How does a binder grip a helical surface where nonpolar side chains lie among charges and exposed backbone groups? It has to cover the greasy parts while leaving the polar ones with partners. Here a nanobody faces that problem on a bacterial response regulatory domain-containing protein. None of these binders has been made or assayed, so all structures and binding effects are predictions.

Target: MKKKFNILIVDDDPQIHKIIGKMLPMETYTVRSSFSGPEALLNIEKEKPDLVILDIMMPKVSGIEVCNKIKGNQATSDIMVLILSAKDAQEDRIEGLAHGADDYIAKPFHMRHLIRKIEHMLQNKNSMTVSQ

Starting nanobody, the first running best: EVQLVESGGGVVQPGGSLRLSCAASGSSGIILNMAWYRQAPGKQRELVALIQGDGSTESADSVKGRFTISRVNAKDTVYLQMNSLRPEDTALYYCYMLIKEGKPRVNYWGQGTLVTVSS

The two are predicted to dock like this:
């Protein structure tokens, strides 16, 4: 049996989890959900994902802070971080990139575009282990 | 310990130019990203411009076309060329760097350099 990629969705909007969860092929991905920054950090500690889909605009603990904690920890810094941002939130996108996010996608998103981004990021993760 | 040292701030007239610089000292890691932020009195800190390790740049809409970020990797230094300055650009400007220290990536901030644009 081939191993599935572990994807953690972090967004306080339950509809995002429903939409993405339905679209990711279950034969390829294991999908988990967190609805806040603190919950996400606990879930990452419990089981390390391959990729985190991370909303920037969350109450109390922003996605920027979650990204910083992921990238600043030796045990988790290799987790790929895909930022979800509002279509008109260029500053949030740029700030996510400045803090080490690996890529971004704007809401609303096309599911084929999201899936291709995830595939590309996971391919780059394998390439980064060779270059490091 | 890594320290970021900004310089180049000052008082200029509207329409004038300034060049800010920021150098990292004490770094043994790889500097991934360099950026400038600013904070005007009574306002939240905002990102002004970003330059990544591959040389790609981004800037806030409010400064696009007027400000240019650049970096010199051999000197661990980032620059901000500010042209066509306006009173609205008056702020404390902070240097930011994301540095890979082994596996983790650690963010660093400078103390800031003041830019005042007034007639």
């Amino acid at each position: 049996m081939k191993k599935k990629f572990n994807i953690l969705i972090v967004d306080d909007d339950p509809q995002i989890h429903k939409i993405i969860g339905k679209m990711l092929p279950m034969e390829t991905y294991t999908v988990r959900s967190s609805f806040s920054g603190p919950e996400a950090l606990l879930n990452i500690e419990k089981e390390k994902p391959d990729l985190v889909i991370l909303d920037i605009m969350m109450p109390k603990v922003s996605g920027i802070e979650v990204c910083n904690k992921i990238k600043g920890n030796q045990a988790t810094s290799d987790i790929m971080v895909l930022i979800l941002s509002a279509k008109d939130a260029q500053e949030d996108r740029i700030e996510g990139l400045a803090h080490g996010a690996d890529d971004y996608i704007a809401k609303p998103f096309h599911m084929r575009h999201l899936i291709r981004k995830i595939e590309h990021m996971l391919q780059n993760k394998n390439s980064m282990t060779v270059s490091q | 310990e890594v320290q970021l040292v900004e310089s180049g701030g000052g008082v200029v007239q509207p329409g004038g130019s300034l060049r800010l610089s920021c150098a990292a000292s004490g770094s043994s890691g790889i500097i991934l990203n360099m950026a400038w932020y600013r904070q005007a009195p009574g306002k939240q800190r905002e990102l002004v411009a970003l330059i990544q390790g591959d040389g790609s740049t981004e800037s806030a809409d409010s400064v696009k076309g007027r400000f240019t970020i650049s970096r010199v990797n051999a000197k661990d230094t980032v620059y901000l060329q500010m042209n066509s300055l306006r009173p609205e650009d008056t702020a404390l400007y902070y240097c930011y760097m994301l540095i890979k220290e082994g596996k983790p990536r650690v963010n660093y901030w400078g103390q800031g350099t003041l830019v005042t644009v007034s007639s």

Numbering runs sequentially along each chain, without an antibody scheme. Mutated residues belong to the nanobody, and the residues they contact belong to the target.

Q: In CDR2, L50 rests against target I94, L97 and A98, and S59 makes a backbone hydrogen bond to Q90. What follows from L to Y at position 50 and S to D at 59?

A: Predicted affinity falls sharply, and no reliable binding mode emerges. Tyrosine may fit this nonpolar patch poorly, though aspartate could also be responsible.

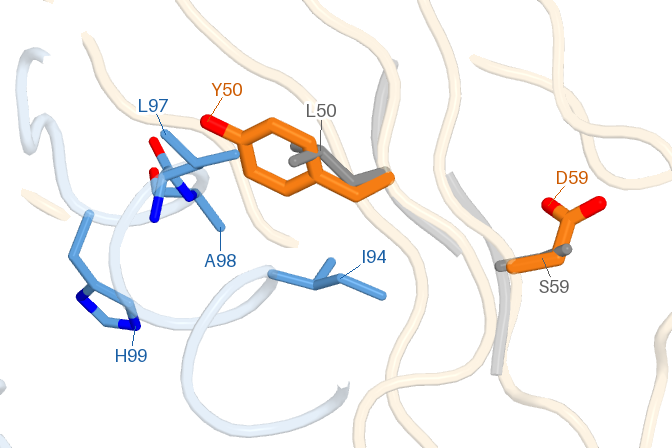
L to Y at 50 and S to D at 59 near target I94, L97 and A98, with old side chains gray, new ones orange and target residues blue. Only one of the repeated predictions is pictured each time, with dashes for its possible hydrogen bonds; only those that persist from model to model count as bonds in the text.

Q: In CDR3, L98 touches target H99. R105 lies against the like-charged K71 and hydrogen-bonds to the backbones of K71 and G100. What about L to D at 98 and R to I at 105?

A: The pair is expected to reduce affinity greatly, leaving the complex uncertain. Burying a charge where leucine sat is one plausible cost.

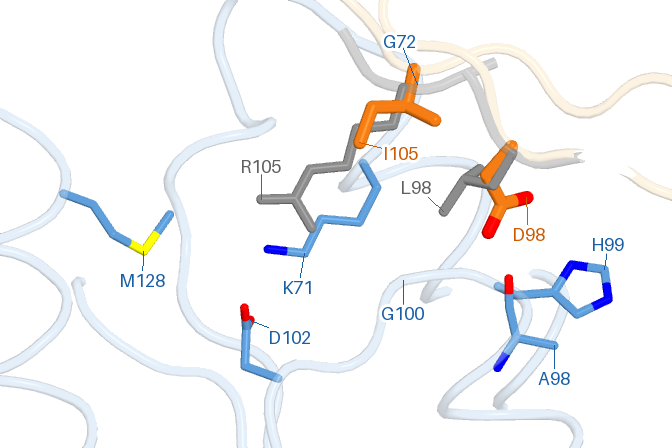
L to D at 98 and R to I at 105, with target K71, H99 and G100.

Q: Y96 packs and hydrogen-bonds with target A98 and H99, L98 touches H99, and N107 grazes N68 and H99. Consider Y to I at 96, L to F at 98 and N to F at 107.

A: Predicted affinity drops steeply, without a dependable structure. Two new rings may crowd target H99.

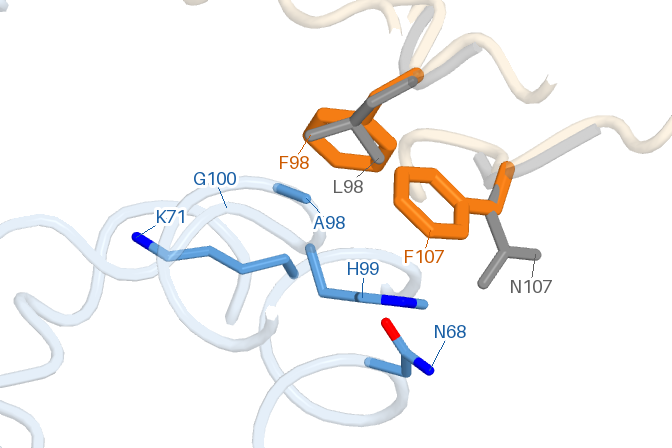
L to F at 98 and N to F at 107, with target N68 and H99.

Q: Y96 hydrogen-bonds to target A98 and H99, and R105 contacts K71 and G100. How do Y to F at 96 and R to Q at 105 fare?

A: Predicted affinity rises greatly, and this mutant becomes the running best. F96 loses the hydrogen bonds but still packs against A98 and H99. Q105 gives up G100 but keeps its packing and backbone bond with K71. Removing a positive charge beside that lysine probably helps, although neither mutation is tried alone.

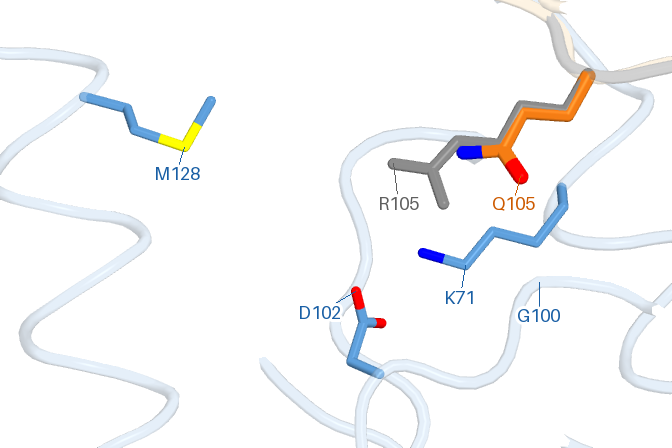
R to Q at 105, with target K71 and G100.

Q: N33 in CDR1 hydrogen-bonds to the backbone of target L97 and A98. E58 in CDR2 forms a salt bridge with R93 and touches I94. What do N to R at 33 and E to D at 58 do?

A: Expected affinity falls a long way, and the nanobody cannot be placed with confidence. Both side chains change in reach, but the cause is unresolved.

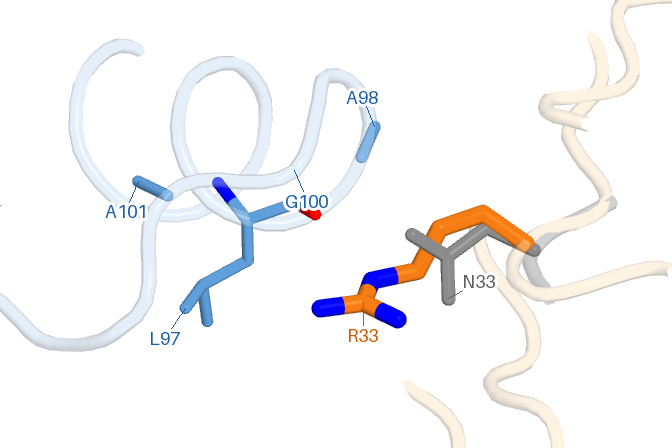
N to R at 33, with target L97, A98 and A101.

Q: N33 bonds to the target backbone, L50 covers I94, L97 and A98, and L98 meets H99. Consider N to L at 33, L to I at 50 and L to T at 98.

A: A large fall in affinity is predicted, with no settled arrangement. Leucine cannot supply asparagine's hydrogen bonds, and the two beta-branched replacements may pack poorly.

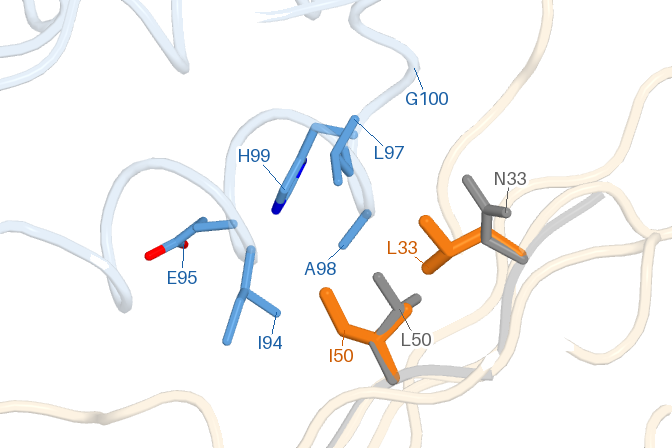
N to L at 33 and L to I at 50, with target I94, L97 and A98.

Q: F96 lies against target A98 and H99, while N107 only brushes N68 and H99. What comes of F to Y at 96 and N to D at 107?

A: This mutant is expected to reduce affinity substantially. Y96 regains its hydrogen bonds, and D107 skims only H99. An acid with no good partner may be costly here.

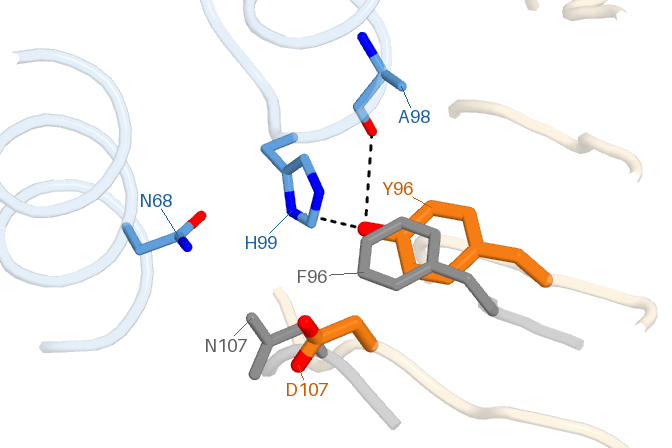
F to Y at 96 and N to D at 107, with target N68, A98 and H99.

Q: E58 pairs with target R93, and F96 and L98 both touch H99. What about E to L at 58, F to L at 96 and L to E at 98?

A: Predicted affinity falls heavily, and the binding geometry is unclear. Losing a salt bridge and an aromatic ring while adding charge near H99 could each contribute.

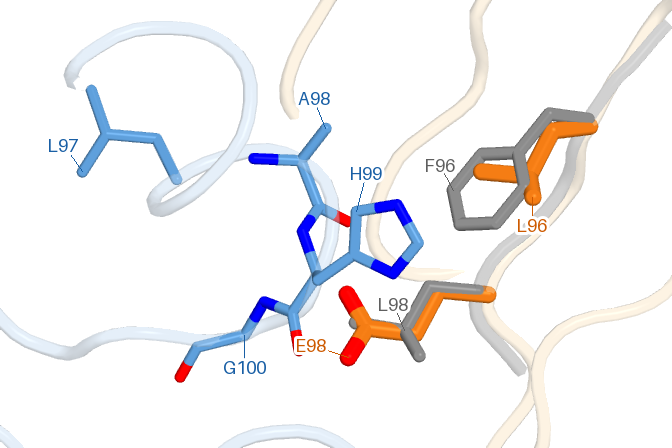
F to L at 96 and L to E at 98, with target A98 and H99.

Q: L50 covers target I94, L97 and A98, F96 meets A98 and H99, and P104 in CDR3 touches G72 and Q74. Consider L to F at 50, F to L at 96 and P to I at 104.

A: Modelled affinity is far lower, with no trustworthy complex. All three replacements are nonpolar, so altered shape or the loss of proline's rigidity may be at fault.

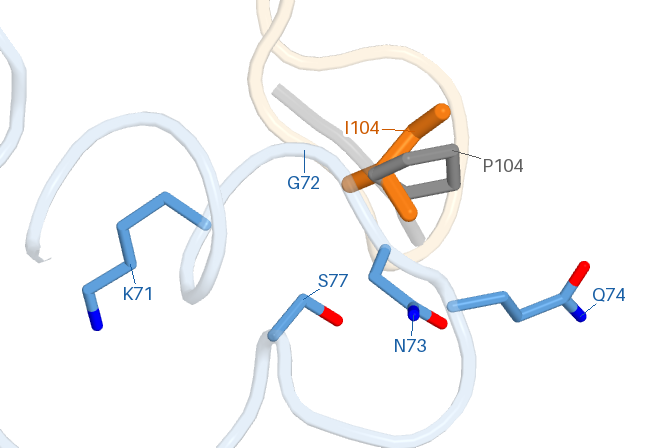
P to I at 104, with target G72 and Q74.

Q: L50 sits on target I94, L97 and A98, and L98 on H99. K103 touches Q74 and makes a backbone hydrogen bond to S77. How do L to F at 50, L to Y at 98 and K to R at 103 fare?

A: They are expected to reduce affinity markedly, and docking becomes uncertain. Rings may be too bulky for the spaces the leucines fill.

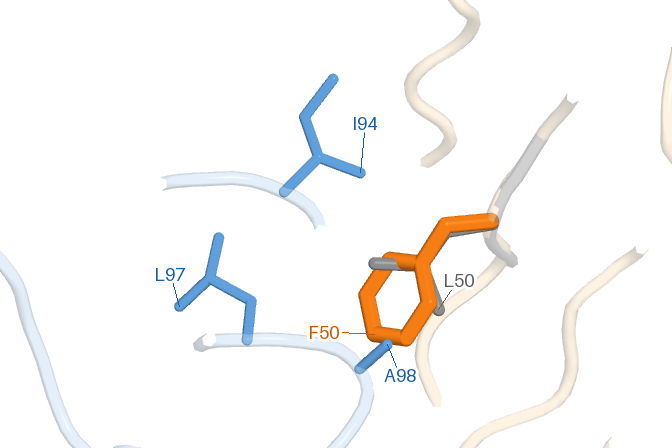
L to F at 50, with target I94, L97 and A98.

Q: L98 contacts target H99, and P104 contacts G72 and Q74. What follows from L to V at 98 and P to E at 104?

A: Predicted affinity plunges, and no clear interface forms. Valine may fall short of H99, or CDR3 may loosen without proline.

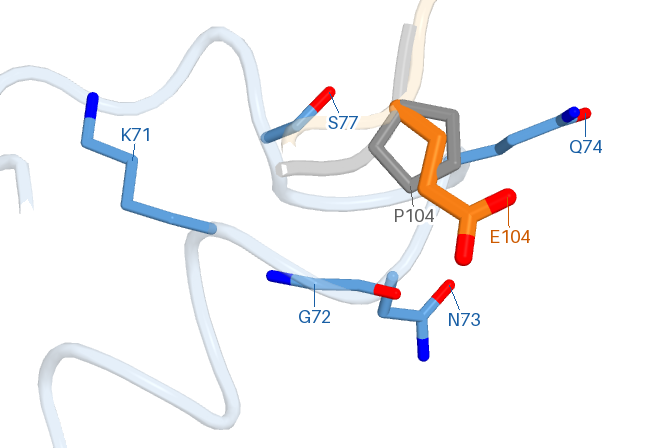
P to E at 104, with target G72 and Q74.

Q: L50 spans target I94, L97 and A98, E58 pairs with R93, and P104 meets G72 and Q74. Consider L to I at 50, E to L at 58 and P to T at 104.

A: Computed affinity falls considerably. I50 reaches only A98, L58 touches Q90 and I94 without a salt bridge, and T104 adds N73. Nanobody D61 gains a backbone bond to target E91, but nanobody L47 and S59 lose their contacts. Poorer coverage of the nonpolar patch probably outweighs the gains.

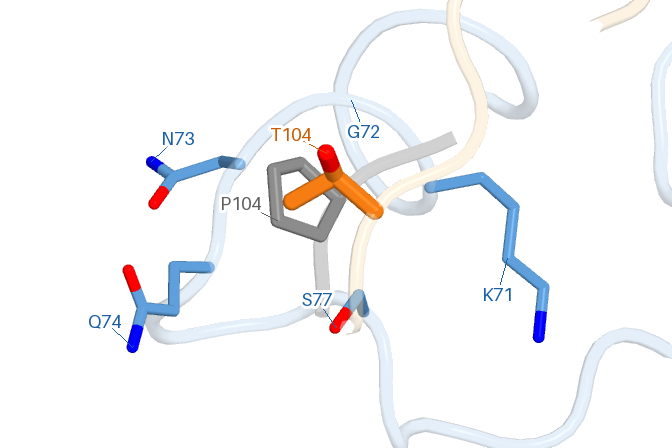
P to T at 104, with target G72, N73 and Q74.

Q: N33 bonds to the target backbone, E58 pairs with R93, and F96 touches A98 and H99. What about N to L at 33, E to T at 58 and F to Y at 96?

A: A steep fall in affinity is expected, with the nanobody's placement in doubt. Lost polar contacts at 33 and 58 are a plausible reason.

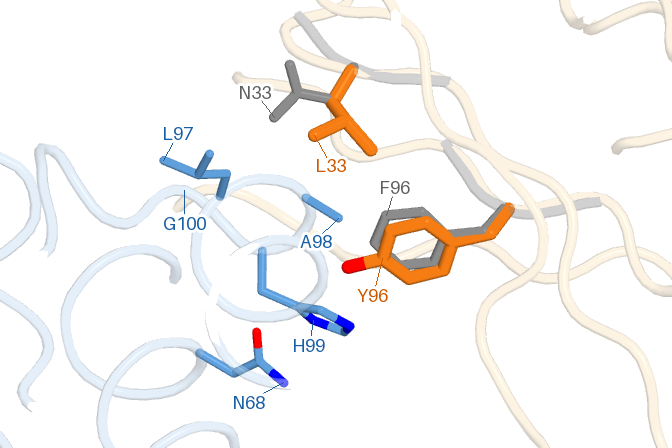
N to L at 33 and F to Y at 96, with target L97, A98 and H99.

Q: S59 makes a backbone bond to target Q90, and F96 packs against A98 and H99. What do S to R at 59 and F to Y at 96 do?

A: Predicted affinity holds about level, so the running best stays. R59 keeps the backbone bond, Y96 adds a hydrogen bond to A98, and nanobody Y37 loses contact with E95. Unless R59 compensates, the hydroxyl at 96 matters little, which points to Q105 for the earlier gain and D107 for the loss when it accompanied Y96.

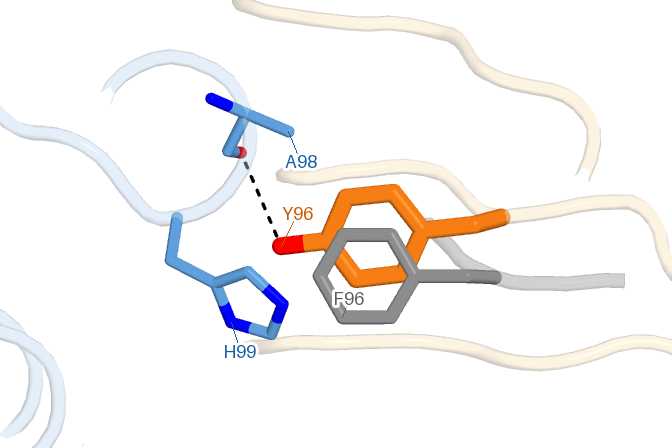
F to Y at 96, with target A98 and H99.

Q: N33 bonds to the backbone of target L97 and A98, and E58 contacts R93 and I94. Consider N to V at 33 and E to F at 58.

A: Predicted affinity falls sharply, without a convincing bound structure. Neither new side chain can hydrogen-bond, which may leave polar target groups unsatisfied.

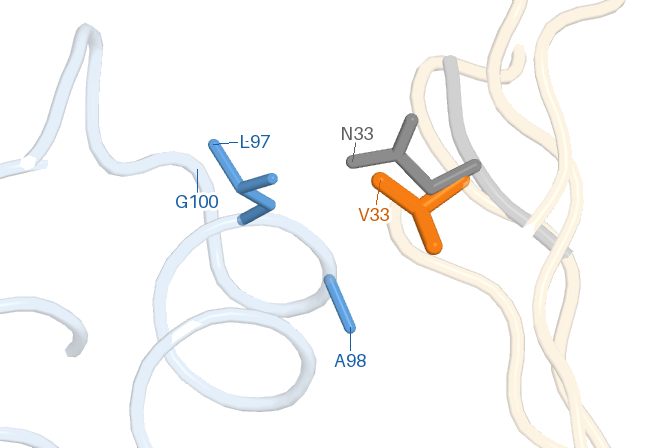
N to V at 33, with target L97 and A98.

Q: N33 bonds to target L97 and A98, E58 pairs with R93, and N107 grazes N68 and H99. How do N to R at 33, E to D at 58 and N to Q at 107 fare?

A: The mutant is expected to enhance affinity and becomes the running best. R33 bonds to the backbone of L97 and A101 and packs against A98, while D58 keeps the salt bridge. Q107 hydrogen-bonds to N68 and H99, though nanobody L47, F96 and P104 lose some packing. R33 and D58 fared badly without Q107, so glutamine makes the difference in this background, probably through its longer reach.

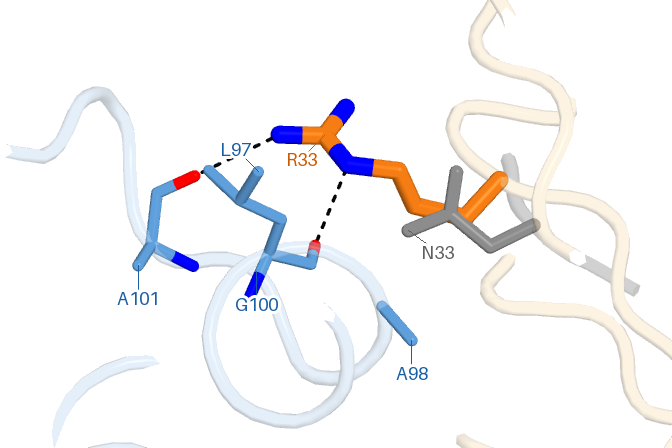
N to R at 33, with target L97, A98 and A101.

Q: S59 makes a backbone bond to target Q90, and E101 in CDR3 has no lasting contact. What follows from S to I at 59 and E to I at 101?

A: Expected affinity is essentially unchanged, and neither mutation is kept. I59 retains a bond that needs no particular side chain, and I101 makes no steady contact either.

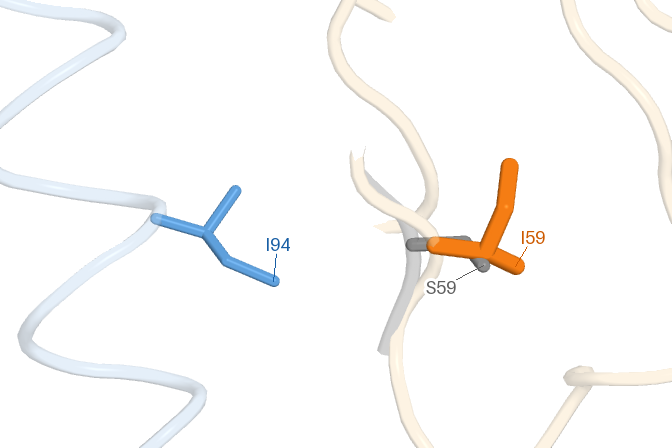
S to I at 59, with target I94.

Q: D58 contacts target R93 and I94, K103 meets Q74 and S77, and Q105 holds K71. Consider D to N at 58, K to R at 103 and Q to Y at 105.

A: Predicted affinity stays much the same, and the running best is retained. N58 loses the salt bridge but still touches I94. R103 adds a bond to the Q74 backbone but nears the like-charged K48, and Y105 adds packing against G100. These gains and losses may cancel.

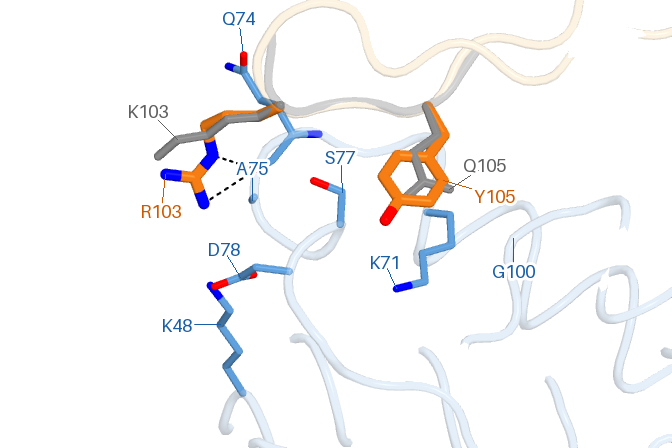
K to R at 103 and Q to Y at 105, with target K48, K71, Q74 and G100.

The best design overall carries R33, D58, F96, Q105 and Q107. Its modelled interface is confident, and its predicted affinity is far above that of the starting nanobody.

Final nanobody: EVQLVESGGGVVQPGGSLRLSCAASGSSGIILRMAWYRQAPGKQRELVALIQGDGSTDSADSVKGRFTISRVNAKDTVYLQMNSLRPEDTALYYCFMLIKEGKPQVQYWGQGTLVTVSS

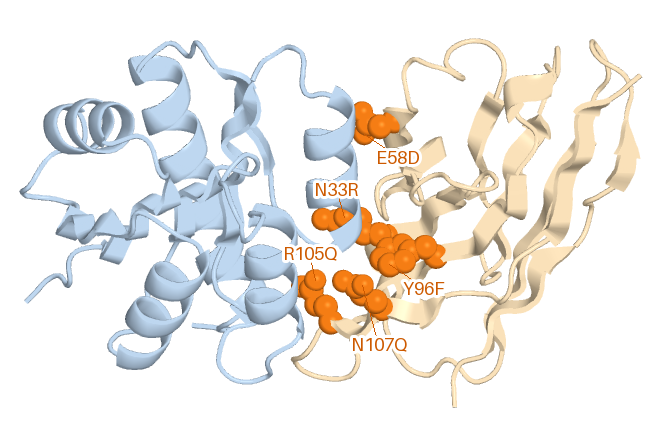
The final complex, with the target pale blue, the nanobody pale orange and side chains that differ from the start as orange spheres.

For this target, the predictions favor leucine at nanobody position 50, covering target I94, L97 and A98 with help from nanobody L47. They also favor leucine at 98 against target H99, an aromatic ring at 96 and proline at 104. Every mutant replacing either leucine or the proline fares much worse, though always with other mutations present.

Around that core, the predictions favor a hydrogen-bond donor at 33 for the target backbone, an uncharged residue at 105 beside target K71, and glutamine at 107 to reach target N68 and H99. An acid at 58 suits target R93, although asparagine is tolerated in one combination. Positions 59 and 101 appear permissive. The changes to avoid are rings or beta-branching at 50 and 98, nonpolar side chains at 33 or 58, and acids at 98 or 107.